Q: What is the target, and where is its site?

A: It is an (S)-ureidoglycine aminohydrolase cupin domain-containing protein from Chaetothyriales, possibly just one domain of it. The site spans a short helix and nearby strands and loops. All structures and outcomes here are computed predictions, not assay results.

Q: The target sequence is: MPVQHASKIAQYKVPNLPEAGPNVFFGDVLGNKRLTGSYFLLEGPDPSTPPKYPYDESGVLVKGELSIEDETGQKVHLTAGDVFFISEGSTVTFSTPKFALAYKTSNRAHSKL

The starting antibody Fv is: VH: DVQLQESGPSLVKPSQTLSLTCSVTGDSVSIGTWSWIRKFPGNRLEYMGFVSFDDETNYNPSLKSRISITRDTSKNQYYLDLNSVTTEDTATYYCANEKRNYWGQGTLVTVSA VL: DIVLTQSPATLSVTPGNSVSLSCRASQSVYDNLHWYQQKSHESPRLLIKYASERASGIPSRFSGSGSGTDFTLSINSVETEDFGMYFCQQYGGENDTFGGGTKLEIK

Computed backbone of the complex, before any changes:
Amino acid sequence: MPVQHASKIAQYKVPNLPEAGPNVFFGDVLGNKRLTGSYFLLEGPDPSTPPKYPYDESGVLVKGELSIEDETGQKVHLTAGDVFFISEGSTVTFSTPKFALAYKTSNRAHSKL
Amino acid sequence: DVQLQESGPSLVKPSQTLSLTCSVTGDSVSIGTWSWIRKFPGNRLEYMGFVSFDDETNYNPSLKSRISITRDTSKNQYYLDLNSVTTEDTATYYCANEKRNYWGQGTLVTVSA
Amino acid sequence: DIVLTQSPATLSVTPGNSVSLSCRASQSVYDNLHWYQQKSHESPRLLIKYASERASGIPSRFSGSGSGTDFTLSINSVETEDFGMYFCQQYGGENDTFGGGTKLEIK
């Protein structure tokens, strides 16, 4: 289909990412071989440090609040509507006092293609 | 250990409101998505709806104007209210967090004059 | 609403034999299809999530396959503890729905 869509209900059904821990949820919702959109949900207070990024990623915080700290020690604090970009090769730590729900787009293949 | 337990009346008269409580221990209702599901006589399952970490709700359209699902984070509980019940609402009611695969043991509610 | 049609309604099997249970969706649900087992007087037990991923603690004799509209739950070498109801659920749409169930019973 030329246009893909997902209901906002998908925000509440993001699968657990077990290798990251019980409080980390991540799942692809739409995209193709080149570009993938996904939801990310972090339940605090335990932080999440993914592996070194193998792709570029742009995102927007949909709900809650999110802090992102990179390997240089720079830390940014986001609220709903704020956007972020994480470059390939970066190591970042995500944290939140309660929860953070973000939509992300990455230059990678959709995992379910 | 996470435990979900349903409580409330086992008998409700037609036209009344069925009110159930799910008490959660071992995890917080301030995070996650919390559902009600019922099983009718004859083994048919019906998803009823959820309330989530941001107080958003989603309800089965067949129940729309009769159902309310709410939570109380200070008591670590969430609730089902089903208005104007009929004998067709006789079922075993389960509270659940499907994303984390938590289920209560279920409570049978009979609607009878 | 997405309608899930399970077949057969009842499946009689001798322990040790293998079975397949069908679930068909009225429109594509991609891989957003889960399988549950429910025995009498118990809560639903998640077996398979996202069409083919076995839930934690589920024996390897259970497997799922399919995508889009046609899904299969396979049970290799059925054991006596496997008898009961099996439901498919689509999980990801506006309104989650369950199939009507397949009763697995001893032959």
């Amino acid at each position: 289909m030329p246009v893909q869509h997902a209901s906002k209900i998908a925000q509440y059904k993001v699968p657990n990412l077990p290798e990251a821990g019980p409080n980390v949820f991540f799942g692809d919702v739409l995209g193709n071989k080149r570009l993938t959109g996904s939801y990310f949900l972090l339940e605090g207070p335990d932080p999440s440090t993914p592996p070194k990024y193998p792709y570029d990623e742009s995102g927007v915080l949909v709900k809650g609040e999110l802090s992102i700290e990179d390997e240089t020690g720079q830390k940014v604090h986001l609220t709903a509507g704020d956007v972020f970009f994480i470059s390939e090769g970066s190591t970042v730590t995500f944290s939140t006092p309660k929860f953070a729900l973000a939509y992300k787009t990455s230059n990678r293949a959709h995992s379910k293609l | 250990d996470v435990q979900l337990q349903e409580s409330g009346p086992s008998l409700v008269k037609p036209s009344q409101t069925l009110s159930l409580t799910c008490s959660v221990t071992g995890d917080s209702v301030s995070i996650g998505t919390w559902s009600w599901i019922r099983k009718f006589p004859g083994n048919r399952l019906e998803y009823m709806g959820f309330v989530s970490f941001d107080d958003e709700t989603n309800y089965n359209p067949s129940l729309k104007s009769r159902i309310s699902i709410t939570r109380d984070t200070s008591k670590n509980q969430y609730y089902l209210d089903l208005n104007s019940v009929t004998t067709e609402d006789t079922a075993t009611y389960y509270c659940a967090n499907e994303k984390r695969n938590y289920w209560g043991q279920g409570t049978l509610v009979t609607v009878s004059a | 609403d997405i309608v899930l049609t399970q077949s057969p309604a009842t499946l009689s099997v001798t322990p040790g034999n293998s079975v397949s249970l069908s679930c068909r969706a009225s429109q594509s649900v991609y891989d957003n299809l889960h399988w549950y087992q429910q025995k009498s007087h118990e809560s639903p037990r998640l077996l398979i999530k996202y069409a083919s991923e076995r839930a934690s603690g589920i024996p390897s004799r259970f497997s799922g396959s399919g995508s889009g509209t046609d899904f299969t739950l396979s049970i290799n070498s059925v054991e006596t503890e496997d008898f009961g109801m099996y439901f498919c659920q689509q999980y990801g749409g506006e309104n989650d729905t369950f199939g009507g169930g397949t009763k697995l019973e001893i032959k």

How are residues named?

A: Numbering is sequential along each chain. Binder residues carry HC or LC, for heavy or light chain; all others are the target's. Each variant is compared with the baseline, the best design so far.

Q: HC E56, in CDR-H2, packs against the target's helix residue Y12. Does HC E56I disrupt association?

A: Yes, predicted association is disrupted. Isoleucine still touches Y12, so the contacts don't explain the loss. Glutamate's charge may suit a spot near K63.

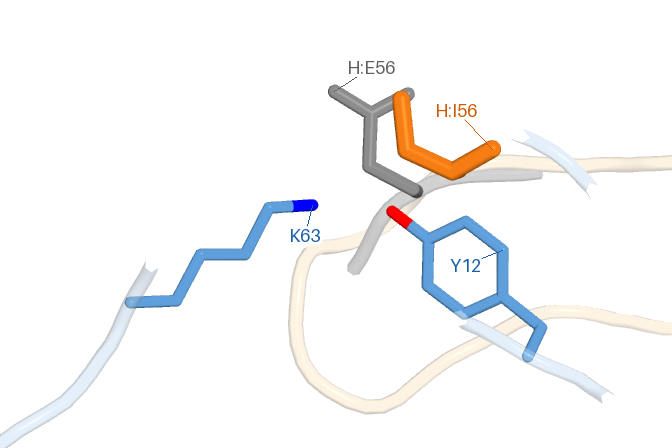
HC E56I beside target Y12 and K63, with the old side chain gray, the new one orange and target residues blue. Dashes in these pictures mark polar contacts in a single prediction; only those that persist from model to model count as bonds in the text.

Q: LC G92, in CDR-L3, only grazes K13. With LC G92T, would binding suffer?

A: Yes, modelled binding would suffer. Threonine finds no lasting contact, and HC K99 trades its packing on F25 for K13. The loop may need glycine's small size or backbone freedom.

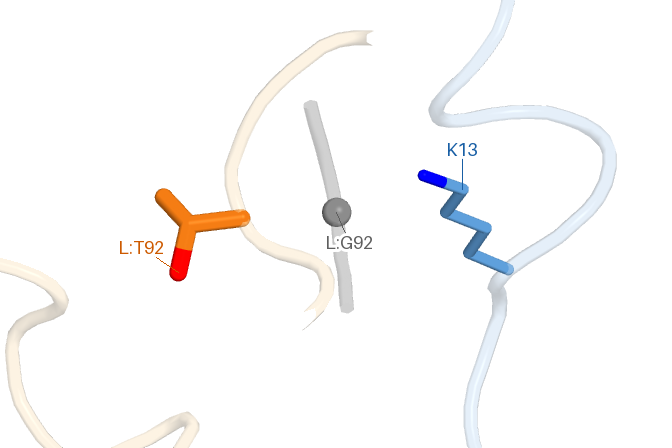
LC G92T with target K13.

Q: HC S52, in CDR-H2, rests against Y12. Does HC S52Y improve recognition?

A: No, predicted recognition worsens. Tyrosine touches Y12 too, but HC D54 loses its hydrogen bond to Y12 and its packing on Y12 and K63. Although HC E56 gains a hydrogen bond to Y12 and a salt bridge to K63, the ring probably crowds a well-fitted loop.

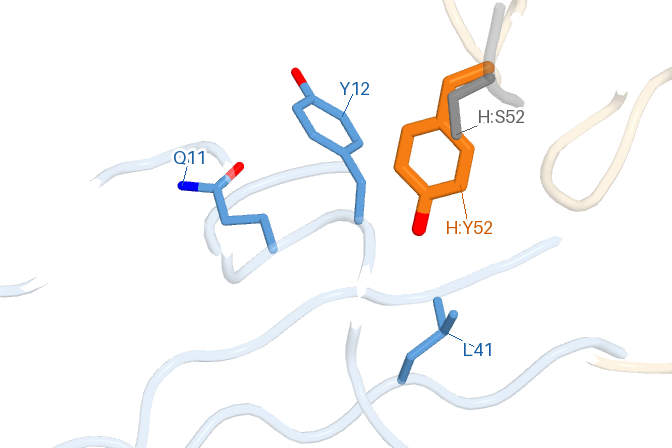
HC S52Y with target Q11, Y12 and L41.

Q: LC D96, in CDR-L3, forms a salt bridge with K13. Suppose LC D96Y were present. Would this be a poorer binder?

A: Yes, a far poorer one by prediction, with no reliable placement on the target. Tyrosine likely both deprives K13 of its countercharge and adds unwelcome bulk.

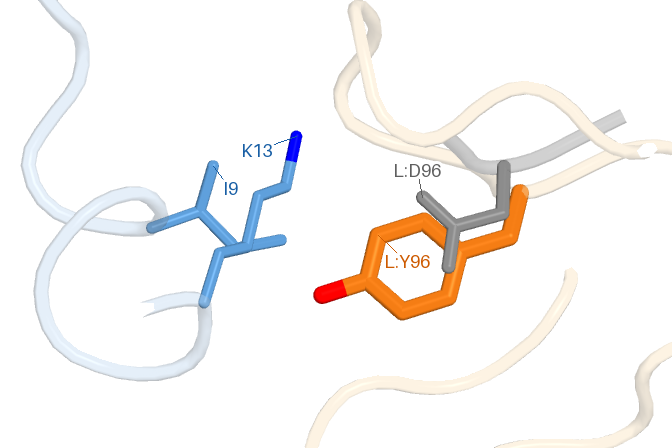
LC D96Y with target I9 and K13.

Q: HC T33, in CDR-H1, brushes Y12. Does HC T33F give the target a stronger partner than the baseline?

A: No, a weaker one is predicted. Phenylalanine packs on Y12 and L41, and LC Y30 gains contact with K112. The added contacts don't explain the drop, though the ring may be too large here.

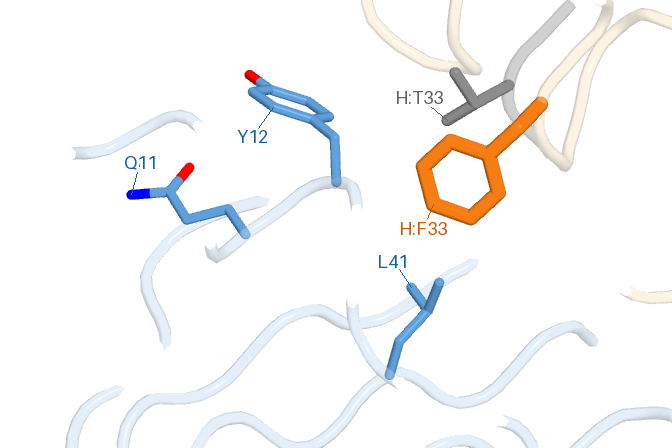
HC T33F with target Q11, Y12 and L41.

Q: HC I31, also in CDR-H1, lies against E43. What is the effect of HC I31L on binding?

A: Positive, as modelled, so this variant becomes the baseline. Leucine keeps E43 and also reaches F99, while HC K99 gains a hydrogen bond to the V14 backbone. Branching farther from the backbone probably lets an equally large hydrophobic side chain meet the F99 ring.

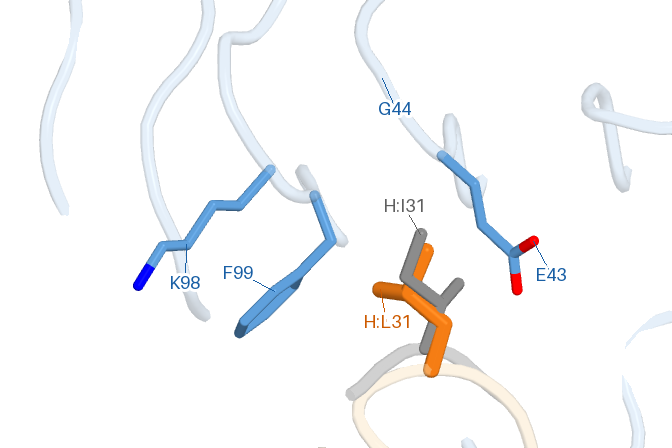
HC I31L with target E43, G44, K98 and F99.

Q: LC N32, in CDR-L1, has no lasting contact with the target. Does LC N32F disrupt association?

A: Yes, predicted association is severely disrupted. Phenylalanine reaches V29, but HC K99 loses its hydrogen bond to V14, and LC E94 its packing on S7. The ring may gain its contact by nudging other loops out of place.

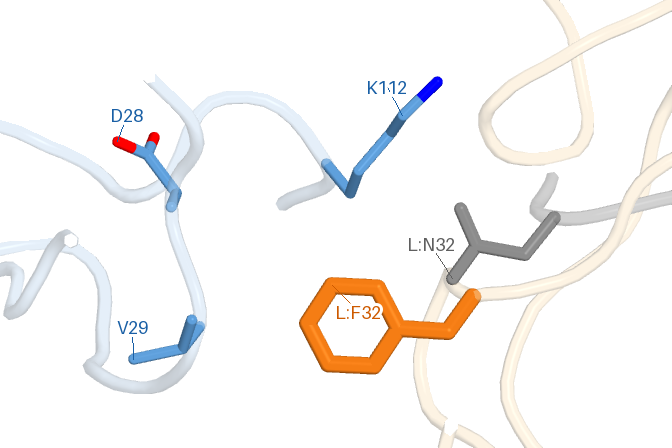
LC N32F with target D28, V29 and K112.

Q: LC Y50, in CDR-L2, packs against P15. With LC Y50W, would binding suffer?

A: No, it is expected to hold about steady, and the baseline keeps tyrosine. Tryptophan also packs on P15. Proline sits well against aromatic faces, and either ring seems to serve.

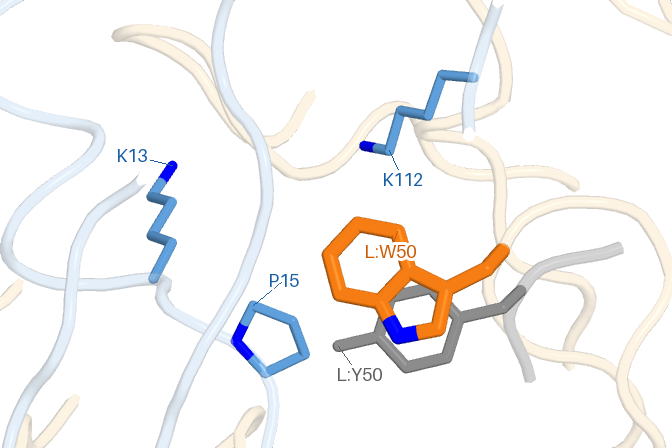
LC Y50W with target K13, P15 and K112.

Q: HC G32, in CDR-H1, has only marginal contact with E43. Does HC G32Q improve recognition?

A: No, modelled recognition worsens. Glutamine packs on F25, while HC K99 loses both F25 and its hydrogen bond to V14. The new side chain apparently takes space the lysine uses better.

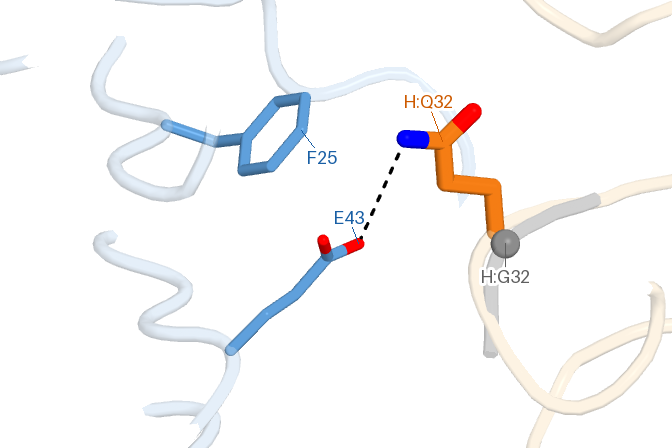
HC G32Q with target F25 and E43.

Q: HC F50, in CDR-H2, sits against I9 and Y12 on the helix. Suppose HC F50Y were present. Would this be a poorer binder?

A: Yes, a much poorer one is predicted. Tyrosine keeps Y12 but loses I9, and LC E94 no longer packs on S7. The added hydroxyl probably fits badly in a snug hydrophobic spot, where burying a polar group is costly.

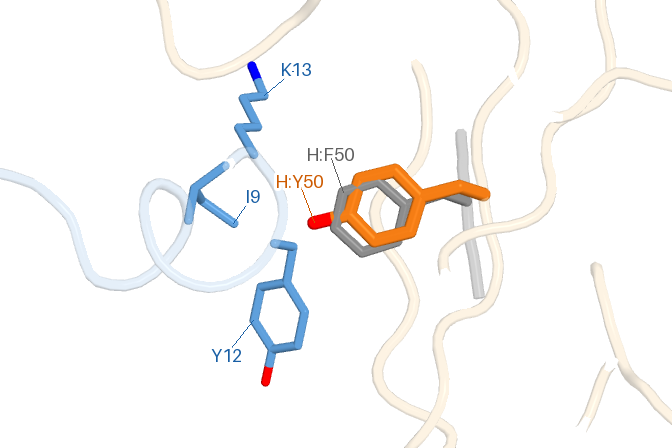
HC F50Y with target I9, Y12 and K13.

Q: HC D54, in CDR-H2, touches both Y12 and K63, hydrogen-bonding to the first and forming a salt bridge with the second. Does HC D54W make a stronger partner?

A: No, a far weaker one by prediction, and no dependable arrangement of the complex emerges. A small carboxylate can serve both a hydroxyl and a lysine; the bulky, neutral indole presumably replaces neither interaction.

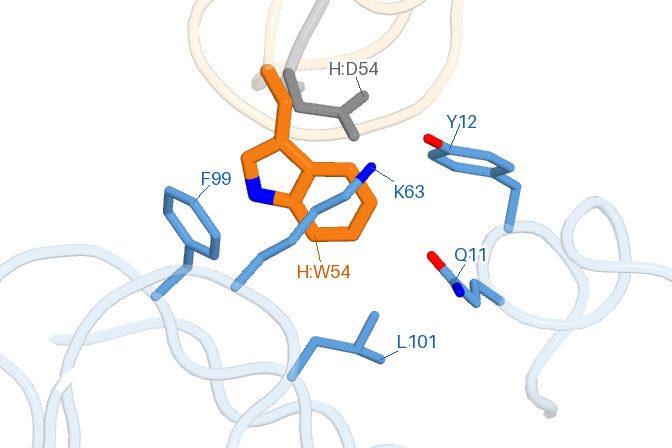
HC D54W with target Q11, Y12, K63, F99 and L101.

Q: HC F53, in the same loop, contacts Y12, L41 and F99. What is the effect of HC F53Q on binding?

A: Strongly negative, as computed. Glutamine retains only F99. A flexible, polar side chain likely cannot fill the hydrophobic patch where the helix meets the strands.

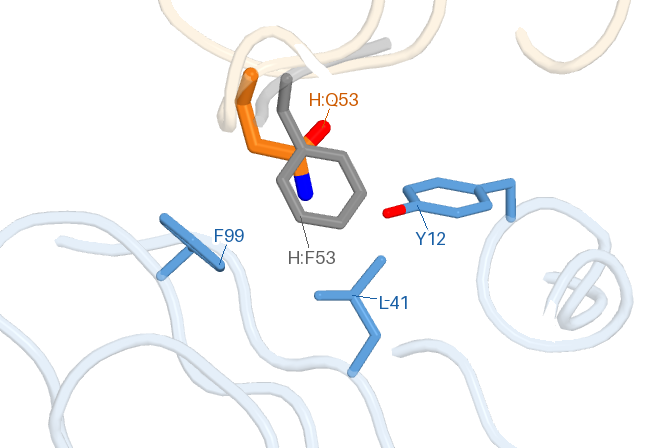
HC F53Q with target Y12, L41 and F99.

Q: Back to LC G92 and its faint contact with K13. Does LC G92I disrupt association?

A: Yes, predicted association is badly disrupted. The binder shifts, with isoleucine packing on A6 and making a backbone-to-backbone hydrogen bond with S7. HC Y47 and HC F50 pick up K13, but the hydrogen bonds from HC K99 to V14 and LC G93 to K13 go, as does the salt bridge from LC D31 to K112. Like threonine, isoleucine branches close to the backbone, which this loop seems to tolerate poorly.

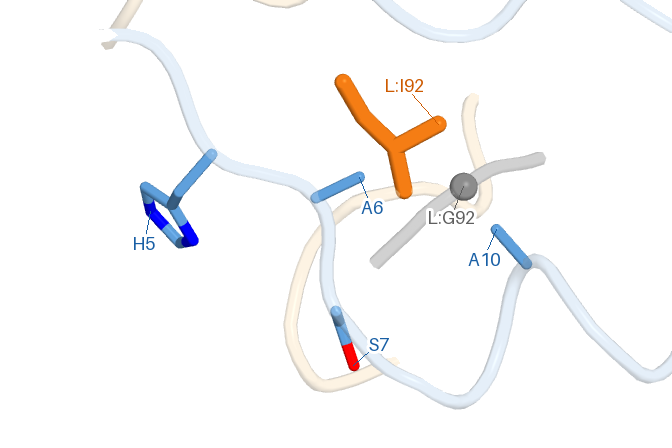
LC G92I with target H5, A6, S7 and A10, the old binder overlaid on the new pose.

Q: HC K99, in CDR-H3, hydrogen-bonds to the V14 backbone and packs on F25. With HC K99F, would binding suffer?

A: Yes, modelled binding would suffer. The binder moves, and phenylalanine touches K13 instead. K13 gains a hydrogen bond with HC Y47 and a salt bridge with HC E98 but loses its bond to LC G93, and LC E94 stops packing on S7. Lysine probably fits because it pairs a greasy stem with a hydrogen-bonding tip.

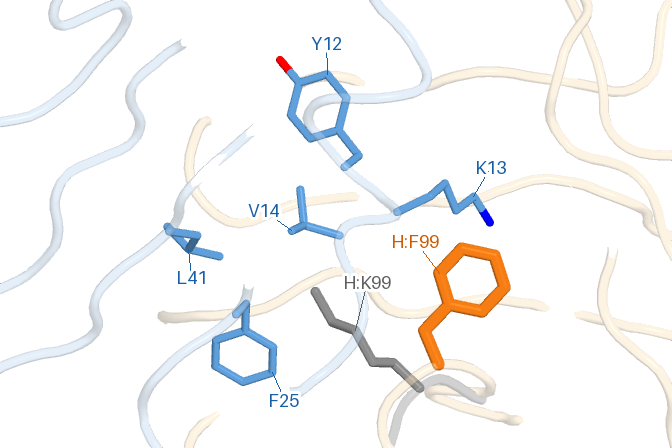
HC K99F with target Y12, K13, V14, F25 and L41.

Q: In the current baseline, HC T33 hydrogen-bonds to the Y12 backbone. Does HC T33V improve recognition?

A: Yes, predicted recognition improves, and this substitution joins HC I31L in the baseline. Valine gives up the hydrogen bond and packs on Y12. It has threonine's shape with a methyl for the hydroxyl, so the position seems to favor nonpolar contact without phenylalanine's bulk.

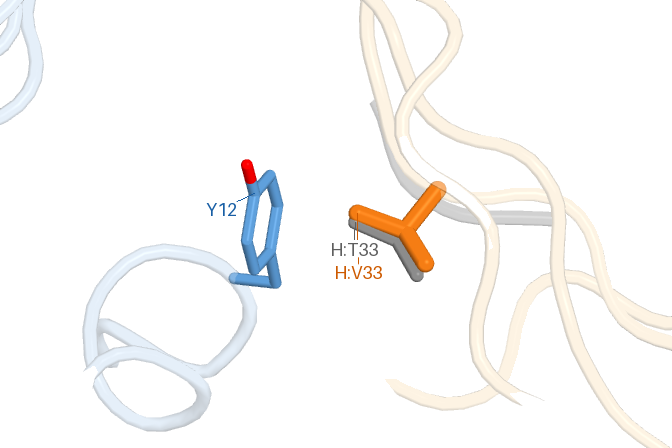
HC T33V with target Y12.

Q: HC F53 still contacts Y12, L41 and F99. Suppose HC F53Y were present. Would this be a poorer binder?

A: Yes, a poorer one is expected. Tyrosine holds Y12 and F99 but loses L41. Together with the larger drop for glutamine, this suggests the patch prefers a ring with no polar group.

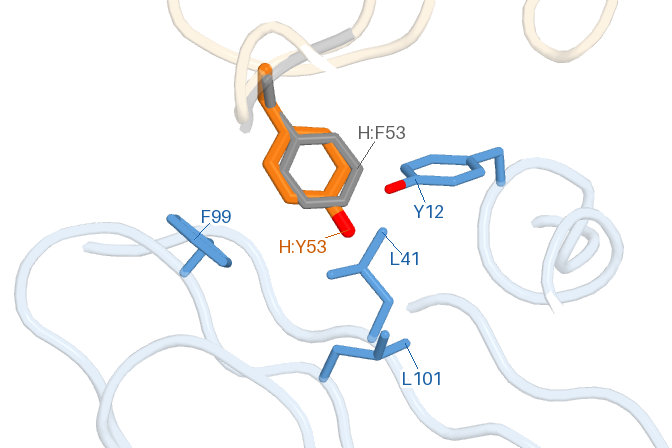
HC F53Y with target Y12, L41, F99 and L101.

Q: LC G93, in CDR-L3, hydrogen-bonds to K13 through its backbone. Does LC G93W make a stronger partner?

A: No, a much weaker one is predicted. That bond survives, but LC E94 loses its hydrogen bond to S7. This alone hardly explains so large a drop; tryptophan may strain a loop shape that glycine adopts easily.

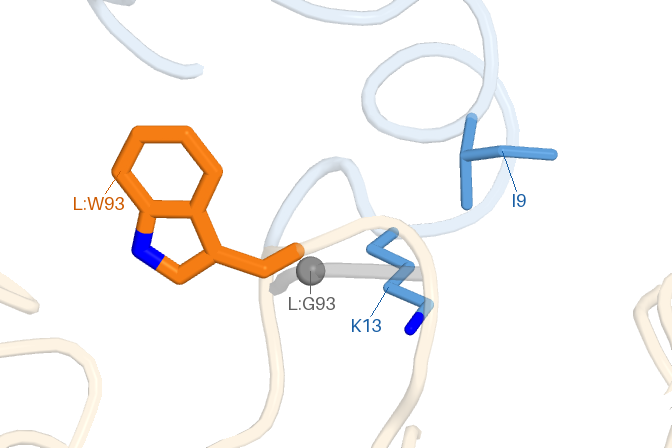
LC G93W with target I9 and K13.

Q: Which design is best overall?

A: The one carrying HC I31L+T33V. It is predicted to bind far better than the start, with a confidently modelled interface.

Its sequence is: VH: DVQLQESGPSLVKPSQTLSLTCSVTGDSVSLGVWSWIRKFPGNRLEYMGFVSFDDETNYNPSLKSRISITRDTSKNQYYLDLNSVTTEDTATYYCANEKRNYWGQGTLVTVSA VL: DIVLTQSPATLSVTPGNSVSLSCRASQSVYDNLHWYQQKSHESPRLLIKYASERASGIPSRFSGSGSGTDFTLSINSVETEDFGMYFCQQYGGENDTFGGGTKLEIK

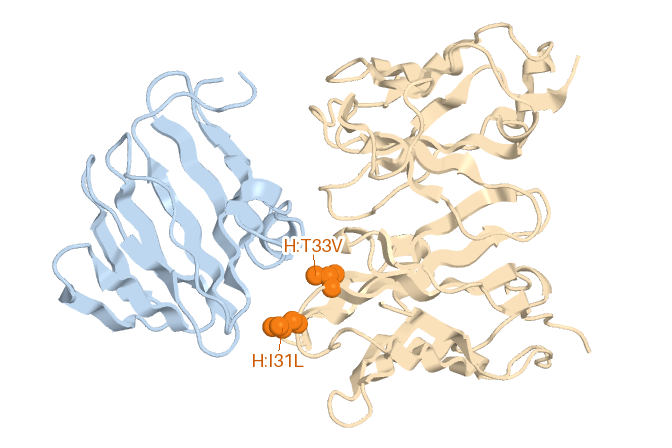
The final complex, with the target pale blue, the binder pale orange and the side chains changed from the start as orange spheres.

Q: What does this target want from a binder?

A: The predictions favor a close, largely nonpolar fit around Y12 and its neighbors I9, L41 and F99. That means phenylalanine at HC 50 and HC 53, valine at HC 33, a small residue at HC 52, and leucine at HC 31 against E43, K98 and F99. At LC 50, either tyrosine or tryptophan covers P15.

Around that core they favor matched polar partners: HC D54 for Y12 and K63, LC D96 for K13, HC K99 for the V14 backbone and F25, and glutamate kept at HC 56. Salt bridges from HC R100 to E43 and LC D31 to K112, and the hydrogen bond from LC E94 to S7, also feature, though no variant changes those residues.

They disfavor hydroxyls on the two phenylalanines, rings in place of the charged anchors or at HC 33, HC 52 and LC 32, and replacing the glycines at HC 32, LC 92 and LC 93. A new contact tends not to pay when it displaces existing ones.